Engineer: How does a small protein hold on to a surface crowded with positively charged arginines, with a greasy tryptophan exposed among them? That is the problem at this site on the bacterial XorII very short patch repair endonuclease.

The target sequence is MVDSLSPDERSERMARVRSTGNRSTEGRVEAALVSSGISGWEKHPRDIPGKPDFFFDRYRLALFIDGCFWHGCPKCQRRMPKARAEFWQAKIEGNRQRDRRVRRKLWSRGYHVMRVWEHDLNRDTWLRRLQAMMRRIAISREDDS

The starting binder, of 73 residues, is MKFTKEQLKEAAEIAKEMLAYAKIVAKKGKEKRKIVKIGMEMLKIALEDAQSGEEALELMEDRKEVFKEKAKE

The predicted pose of the binder on its target:
């Protein structure tokens, strides 16, 4: 379930990721998914509320990669510009409230949601979180009768 | 993840509000135990998904709002 790519398929997809610029945040996530053998995802799905960066259809799971500045990362908040602080805080708060509304909408429609901060992409904890969530979702679907 | 004392109080208040709402809805929906179980599972998921006490409270509040909105249907 978690690993569905053969070694040859993994190598081929990794080559495509490298050729399309894997240094972007989305490219870094895509590279991690491919190298871990995770398949069945779509980038920028057209008909999922909130325009998630990745969607895992089998799990009805929407993945959002959040910019730490624009989405108000608690860990990174101390780096906020001092100039026009009220202006920037209002922009950030508006984005946070939109993110919460989108999350609630997705939940109410039966989707699962995971959000990942850009600063966490340099560690593999987000990938372990994703796989754990996929396992939990798979287990709960087996228990529905 | 760790809760401060204040965060524990806030988490408890969210859970109490959700349970109170579940009891009201169950009285109308006639499956009290099932509705309470659904609400508590939503809060459990919020706690499992959170990476901090602040995030846990935010997720719990949002789960409560979704629960209340679905009950209006």
């Amino acid at each position: 379930m978690v690993d569905s790519l053969s070694p040859d398929e993994r190598s081929e997809r990794m080559a495509r990721v490298r050729s399309t610029g894997n240094r972007s945040t989305e490219g870094r996530v895509e590279a991690a998914l491919v190298s871990s053998g995770i398949s069945g995802w779509e980038k920028h799905p057209r008909d999922i509320p909130g325009k998630p960066d990745f969607f895992f259809d089998r799990y009805r799971l929407a993945l959002f990669i959040d910019g730490c500045f624009w989405h108000g990362c608690p860990k990174c908040q101390r780096r906020m510009p001092k100039a026009r602080a009220e202006f920037w805080q209002a922009k950030i708060e508006g984005n946070r409230q939109r993110d919460r509304r989108v999350r609630r909408k997705l939940w109410s429609r039966g989707y699962h949601v995971m959000r990942v901060w850009e600063h966490d992409l340099n560690r593999d904890t987000w990938l372990r979180r994703l796989q754990a969530m996929m396992r939990r979702i798979a287990i709960s679907r087996e228990d529905d009768s | 993840m760790k809760f401060t004392k204040e965060q524990l109080k806030e988490a408890a208040e969210i859970a109490k509000e959700m349970l109170a709402y579940a009891k009201i809805v169950a009285k109308k929906g006639k499956e009290k135990r099932k509705i309470v179980k659904i609400g508590m599972e939503m809060l459990k998921i919020a706690l499992e998904d959170a990476q901090s006490g602040e995030e846990a409270l935010e997720l719990m509040e949002d789960r409560k709002e979704v629960f209340k909105e679905k009950a209006k249907e």

Analyst: The structures and binding effects here are all computed estimates, which experiments would have to confirm. At the start, the binder's third helix lies against target Arg100, Arg103, Arg104 and Trp107, and its second helix reaches Arg136.

Engineer: Is V66A/K70V likely to be harmful to binding?

Analyst: Yes, likely very harmful. Binder Val66 rests against target Arg104, Trp107 and Ser108, while Lys70 only grazes Ser108. Alanine would fill less of that space, but the variant has no reliable pose, and neither swap can be singled out.

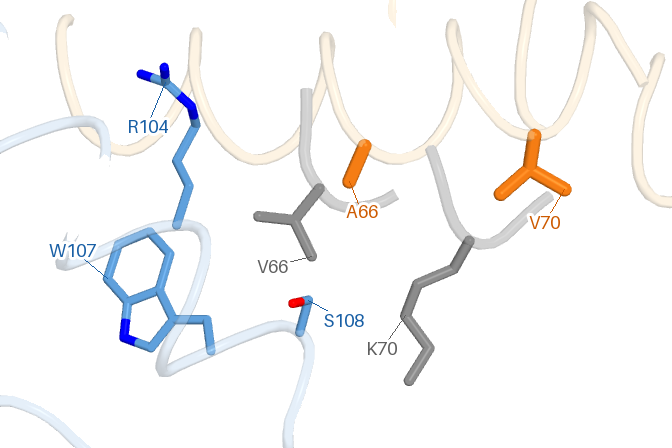
V66A/K70V is overlaid on the earlier pose by target Arg104, Trp107 and Ser108, with old side chains gray, new ones orange and the target blue. Throughout, dashed lines are the polar contacts of just the one model drawn; the text counts only contacts that most of the models share.

Engineer: Is D62W/K70H an upgrade or a downgrade?

Analyst: A large predicted downgrade. Binder Asp62 forms salt bridges, pairings of opposite charges, with target Arg100, Arg103 and Arg104. Tryptophan cannot do that, which may explain why no dependable pose emerges, though Lys70 changes too.

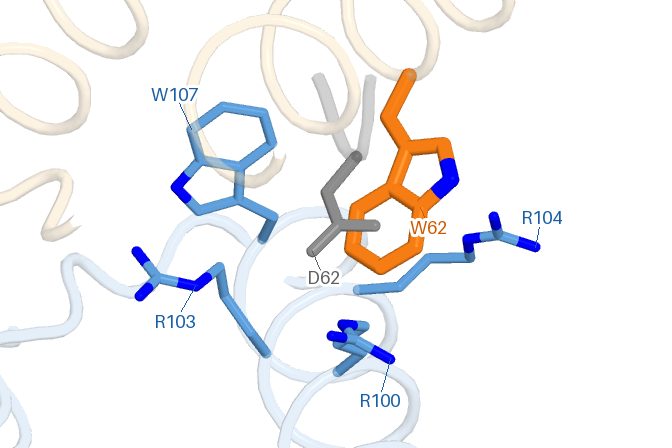
D62W is shown with target Arg100, Arg103, Arg104 and Trp107.

Engineer: How does binding shift, if at all, with Q51L/L59I?

Analyst: It is predicted to shift sharply downward. Binder Gln51, in a loop, leans on target Arg129, and Leu59 on Arg103 and Trp107. Isoleucine branches nearer the backbone and might fit differently, but with no trustworthy pose the cause stays open.

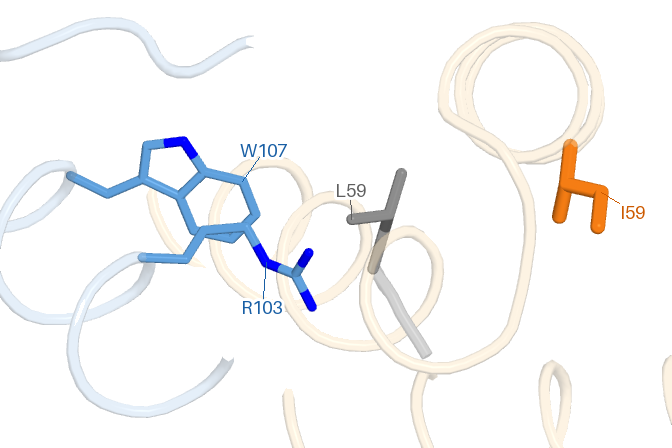
L59I is overlaid on the earlier pose by target Arg103 and Trp107.

Engineer: Should I38R/E41K be considered a downgrade?

Analyst: No, a predicted upgrade, and it becomes the working design. Neither original second-helix residue touches the target steadily. Arg38 still does not, but Lys41 hydrogen bonds to target Ser140. A positive charge plausibly suits this edge, near target Asp143 and Asp144, though the swaps share the credit.

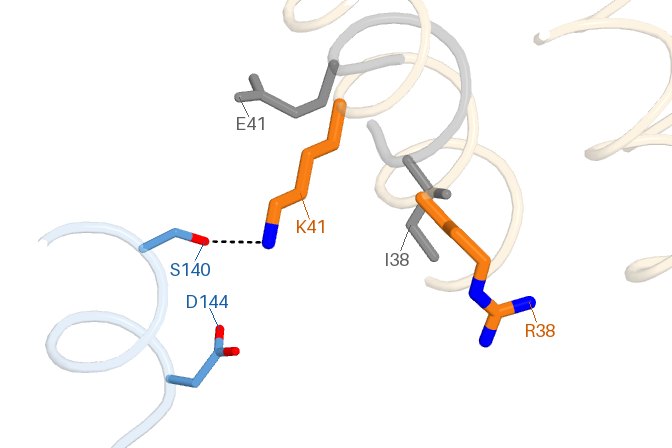
E41K and I38R are shown with target Ser140 and Asp144.

Engineer: True or false: D49E/D62P would outperform the working design.

Analyst: False, it is expected to underperform badly. Binder Asp49 pairs with target Arg136, and glutamate keeps that charge. Proline removes Asp62's charge and tends to break helices, so it is the likelier reason the complex cannot be placed with confidence.

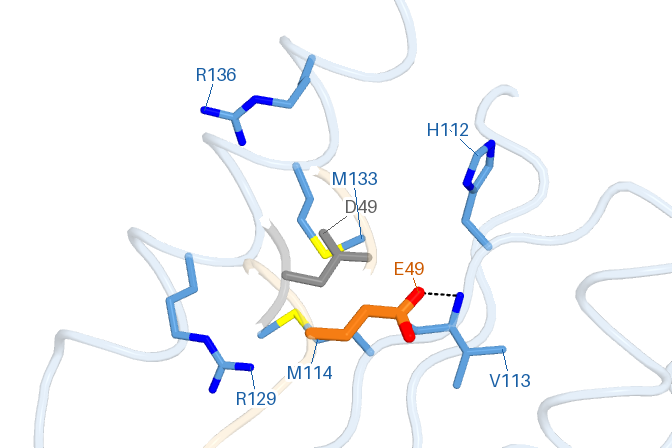
D49E is shown with target His112, Met114, Arg129, Met133 and Arg136.

Engineer: Is K41D/E54D expected to increase affinity?

Analyst: No, a decrease is expected. Binder Asp41 loses lysine's hydrogen bond to target Ser140, perhaps being too short and poorly suited to the acidic neighborhood. Position 54, in the third helix, has no lasting contact either way.

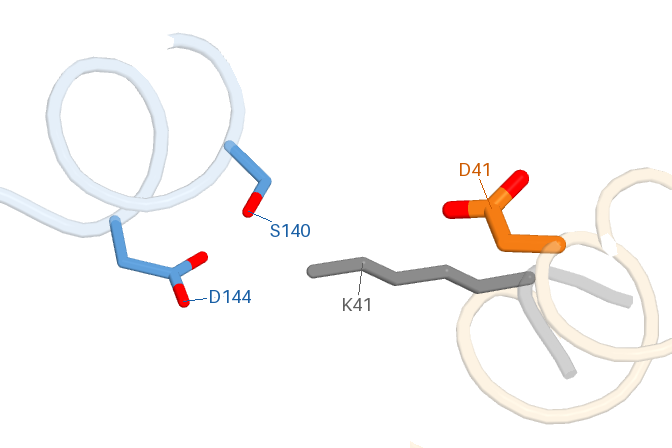
K41D is shown with target Ser140 and Asp144.

Engineer: Is K41T/D62W likely to hurt binding?

Analyst: Yes, likely harmful. Binder Thr41 only brushes target Ser140, and Trp62 lies on Arg100 and Arg103 without aspartate's salt bridges. The binder moves, bringing its Met42 onto target Trp107, Gly110 and His112, while its Asp49 and Glu58 lose salt bridges. The new packing apparently cannot repay those losses.

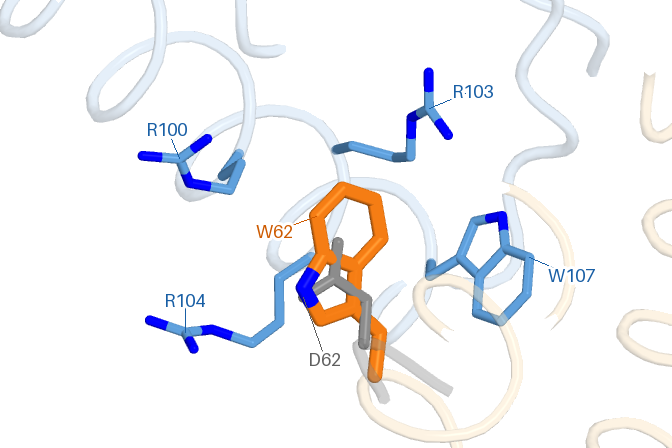
D62W is shown with target Arg100, Arg103, Arg104 and Trp107.

Engineer: Would K41D/E58D be an upgrade or a downgrade?

Analyst: A predicted downgrade. Binder position 41 again loses target Ser140. On the third helix, Glu58 pairs with target Arg96, Arg100 and Arg103, and the shorter aspartate misses Arg103. Since K41D also appears in another weaker candidate, the cost of that shortening is unclear.

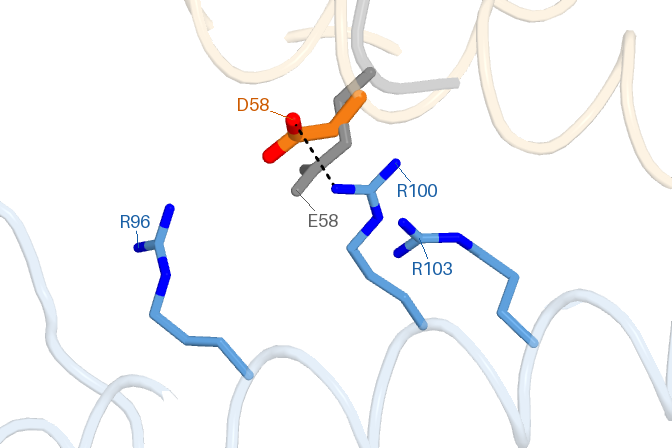
E58D is shown with target Arg96, Arg100 and Arg103.

Engineer: Which way does binding move with E48Y/Q51D?

Analyst: Downward, by prediction. Binder Tyr48 still lies against target Arg136 but lacks glutamate's salt bridge, and Asp51 lets go of Arg129. Binder Glu58 also loses Arg103. Simply putting an acid near an arginine evidently does not guarantee a pairing.

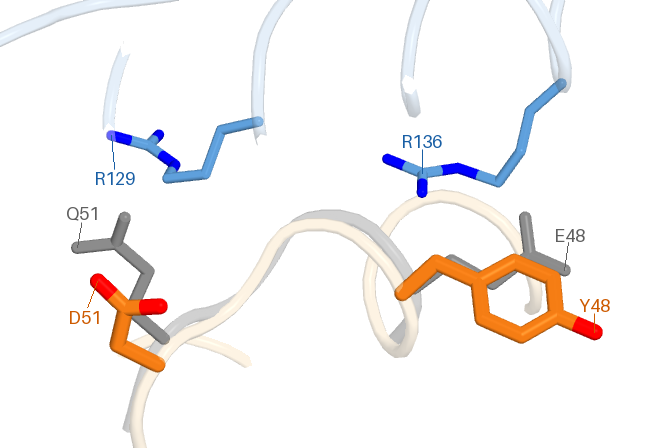
Q51D and E48Y are shown with target Arg129 and Arg136.

Engineer: Does E58R/D62N count as a downgrade?

Analyst: Yes, a severe one in the predictions, with no credible pose. Both binder acids face the target's arginine cluster. Asparagine keeps roughly aspartate's shape without its charge, and Arg58 reverses a charge, so attraction probably gives way to repulsion.

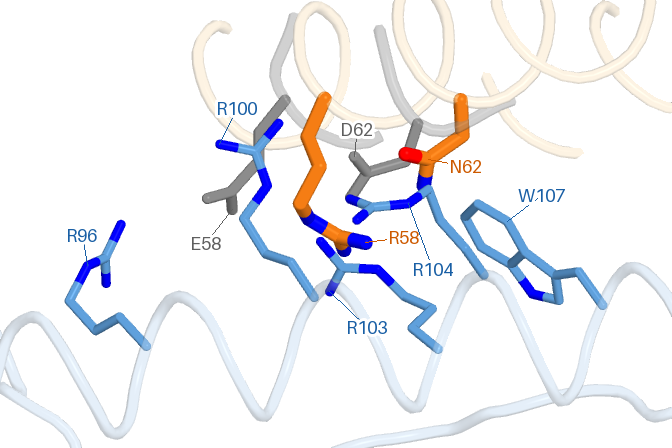
D62N/E58R is overlaid on the earlier pose by target Arg96, Arg100, Arg103, Arg104 and Trp107.

Engineer: True or false: E61S/K70R would beat the working design.

Analyst: False, the two are predicted to roughly tie, so it is not kept. Binder position 61 skims target Arg100 as either residue. Arg70 trades lysine's hydrogen bond to the target's Ser108 backbone for light touches on Trp107 and Ser108. These peripheral positions seem to allow some latitude.

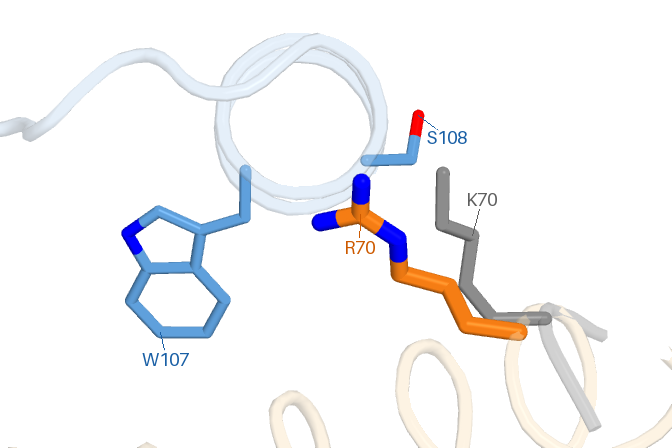
K70R is shown with target Trp107 and Ser108.

Engineer: Should we expect higher affinity from L59G/D62K?

Analyst: No, a large decrease is expected, and the pose becomes uncertain. Glycine removes the binder side chain that covers target Arg103 and Trp107, and can loosen a helix. Lysine puts a positive charge among arginines. Either could be enough.

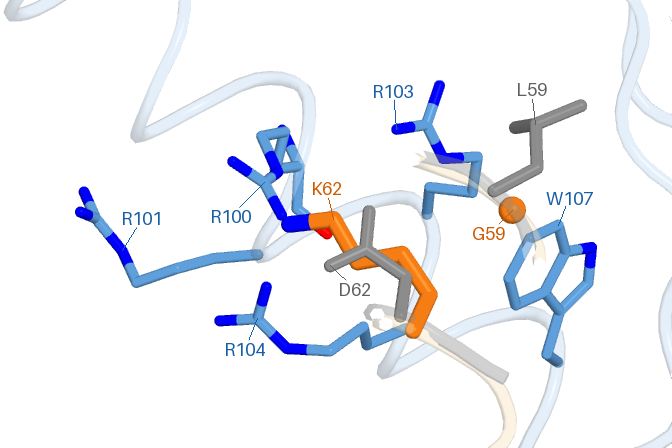
D62K/L59G is overlaid on the earlier pose by target Arg100, Arg103, Arg104 and Trp107.

Engineer: Is E48Q/E58R likely to be harmful?

Analyst: Yes, likely very harmful, and no firm pose is found. Binder Gln48 has no charge to offer target Arg136, while Arg58 would confront Arg96, Arg100 and Arg103. This presumably weakens the attraction on two binder helices at once.

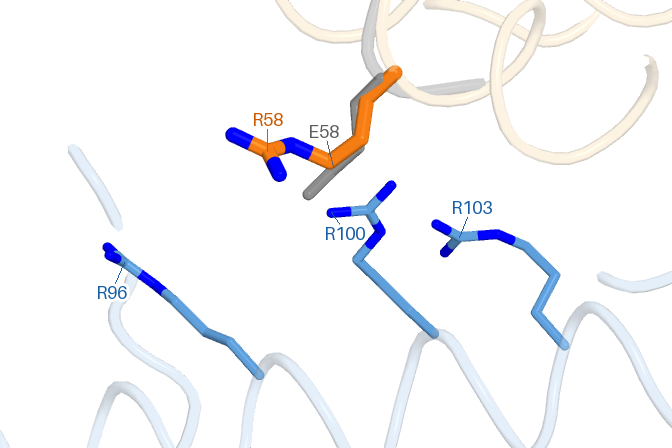
E58R is shown with target Arg96, Arg100 and Arg103.

Engineer: For binding, is L8K/S52T an upgrade or a downgrade?

Analyst: A predicted upgrade, and the new working design. Neither binder position 8, in the first helix, nor 52, in the loop, touches the target steadily before or after. Elsewhere, binder Met42 settles onto target Trp107, Gly110 and Tyr111, while the Lys41 bond to Ser140 and the salt bridges from Asp49 to Arg136 and Glu58 to Arg100 disappear. The effect looks indirect, and the contacts do not reveal how the swaps cause it.

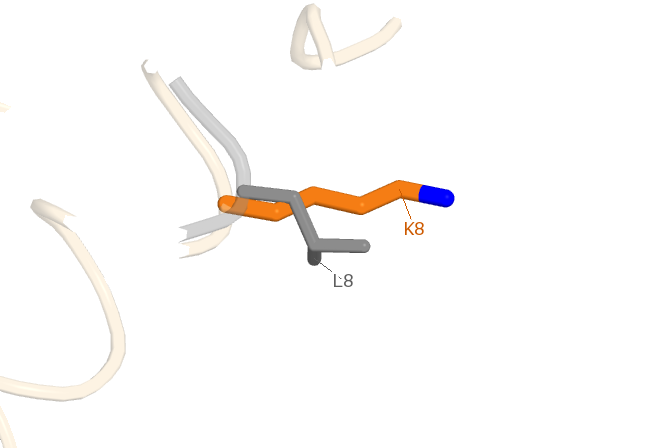
L8K is shown, with no target residue near enough to draw.

Engineer: Can you tell me how binding shifts with E58R/E65D?

Analyst: It is predicted to fall steeply. Binder Arg58 lies against target Arg100 as glutamate does, and Asp65, on the same helix, even adds a salt bridge to Arg104. However, binder Met42 loses target Tyr111, Ala46 loses Trp107, and Asp49 loses its current partner, Arg129. Like charges meeting at position 58 may be unsettling the wider interface.

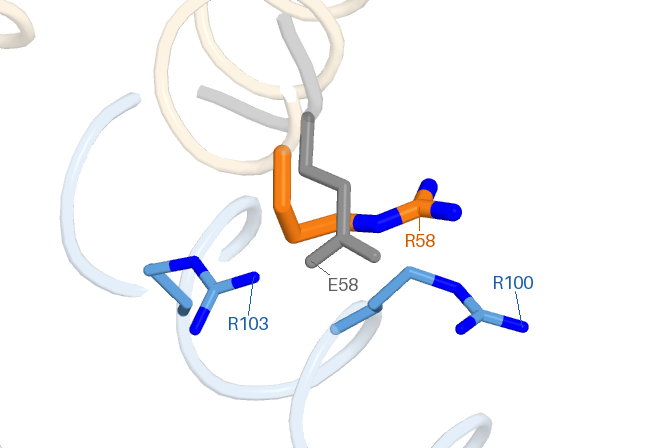
E58R is shown with target Arg100 and Arg103.

Engineer: Should L59F/D62K be considered a downgrade from the working design?

Analyst: Yes, a large predicted downgrade, without a convincing pose. Phenylalanine keeps binder position 59 hydrophobic beside target Trp107, but is bulkier. Lys62 again replaces the acid serving three arginines, so this says little about phenylalanine alone.

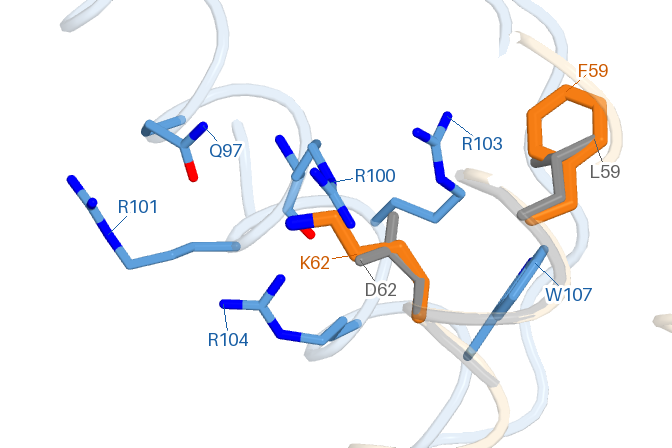
D62K/L59F is overlaid on the earlier pose by target Arg100, Arg103, Arg104 and Trp107.

Engineer: True or false: E61Q/R63E would outperform the working design.

Analyst: False, a near tie is predicted, and the working design stays. Binder Gln61 turns a glancing contact with target Arg100 into a hydrogen bond. Glu63 rests on Trp107 as arginine does, suggesting that charge matters little there. Binder Arg38 and Leu43 also gain contacts, without a clear net benefit.

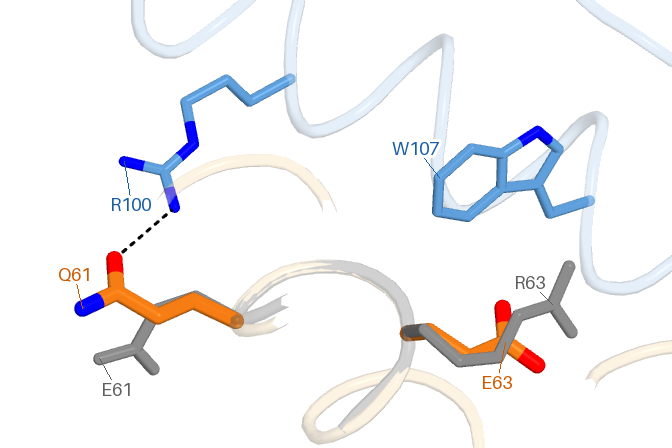
R63E and E61Q are shown with target Arg100 and Trp107.

Engineer: Is K41N/V66D expected to raise affinity?

Analyst: No, a large decrease is expected. Binder Lys41 by now pairs with target Asp144, whereas asparagine just grazes Ser140. Asp66 abandons valine's packing on Arg104 and Ser108, perhaps because a charged group prefers water. The binder shifts, its Met42 leaving target Gly110 and Tyr111 and its Asp49 leaving Met133.

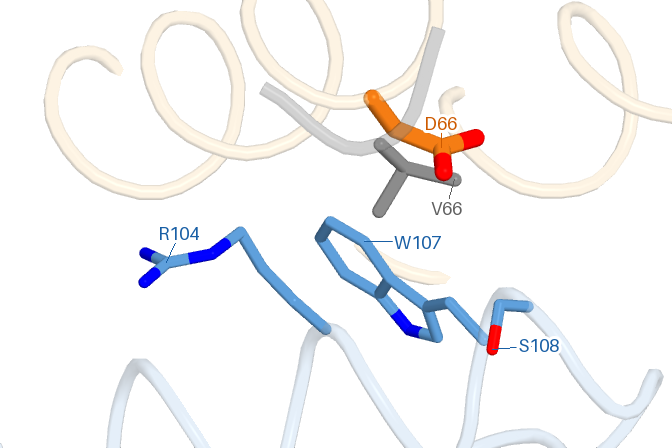
V66D is shown with target Arg104, Trp107 and Ser108.

Engineer: Is E58Q/K70T likely to harm binding?

Analyst: Yes, likely severely, with no reliable pose. Binder Glu58 here only lies against target Arg100, yet its charge may still attract the cluster. Threonine may also be too short to keep Lys70's hydrogen bond to target Ser108. The two effects cannot be separated.

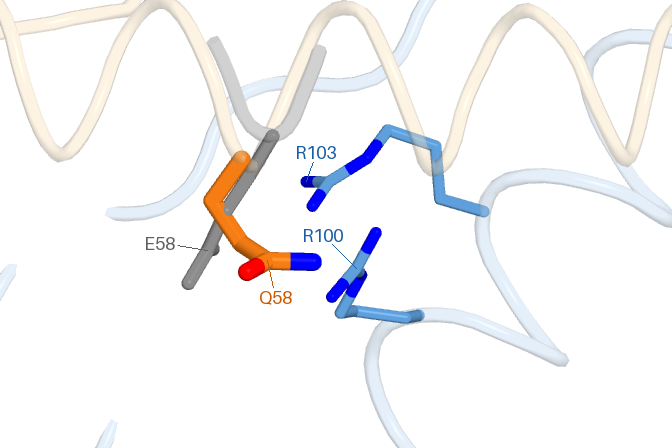
E58Q is overlaid on the earlier pose by target Arg100 and Arg103.

Engineer: Which design comes out best?

Analyst: The one carrying L8K/I38R/E41K/S52T. It is predicted to bind far better than the start, with a confidently modelled interface.

Its sequence is MKFTKEQKKEAAEIAKEMLAYAKIVAKKGKEKRKIVKRGMKMLKIALEDAQTGEEALELMEDRKEVFKEKAKE

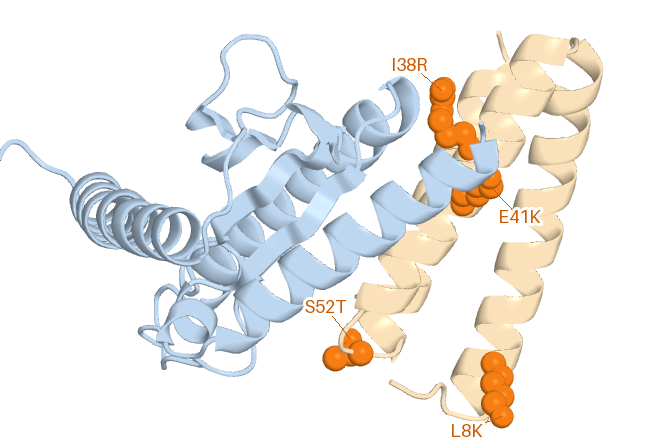
The final complex shows the target in pale blue, the binder in pale orange and the changed side chains as orange spheres.

Engineer: What does this target want from a binder?

Analyst: The predictions favor acids facing its arginines: binder Asp62 amid Arg100, Arg103 and Arg104, Glu58 beside Arg100, Glu48 at Arg136 and Asp49 at Arg129. They also favor hydrophobic packing, with binder Met42, Ala46 and Leu59 around target Trp107, Val66 against Arg104 and Ser108, and Ile45 on Met133 and Ile137. At the edges, binder Lys41 suits target Asp144 and Lys70 reaches Ser108, while positions 61 and 63 appear flexible in what they accept.

They disfavor neutral or positive residues at binder positions 58 and 62, short side chains at 41, and disturbing Leu59 or Val66. Because every candidate combines swaps, these preferences for single positions remain inferences.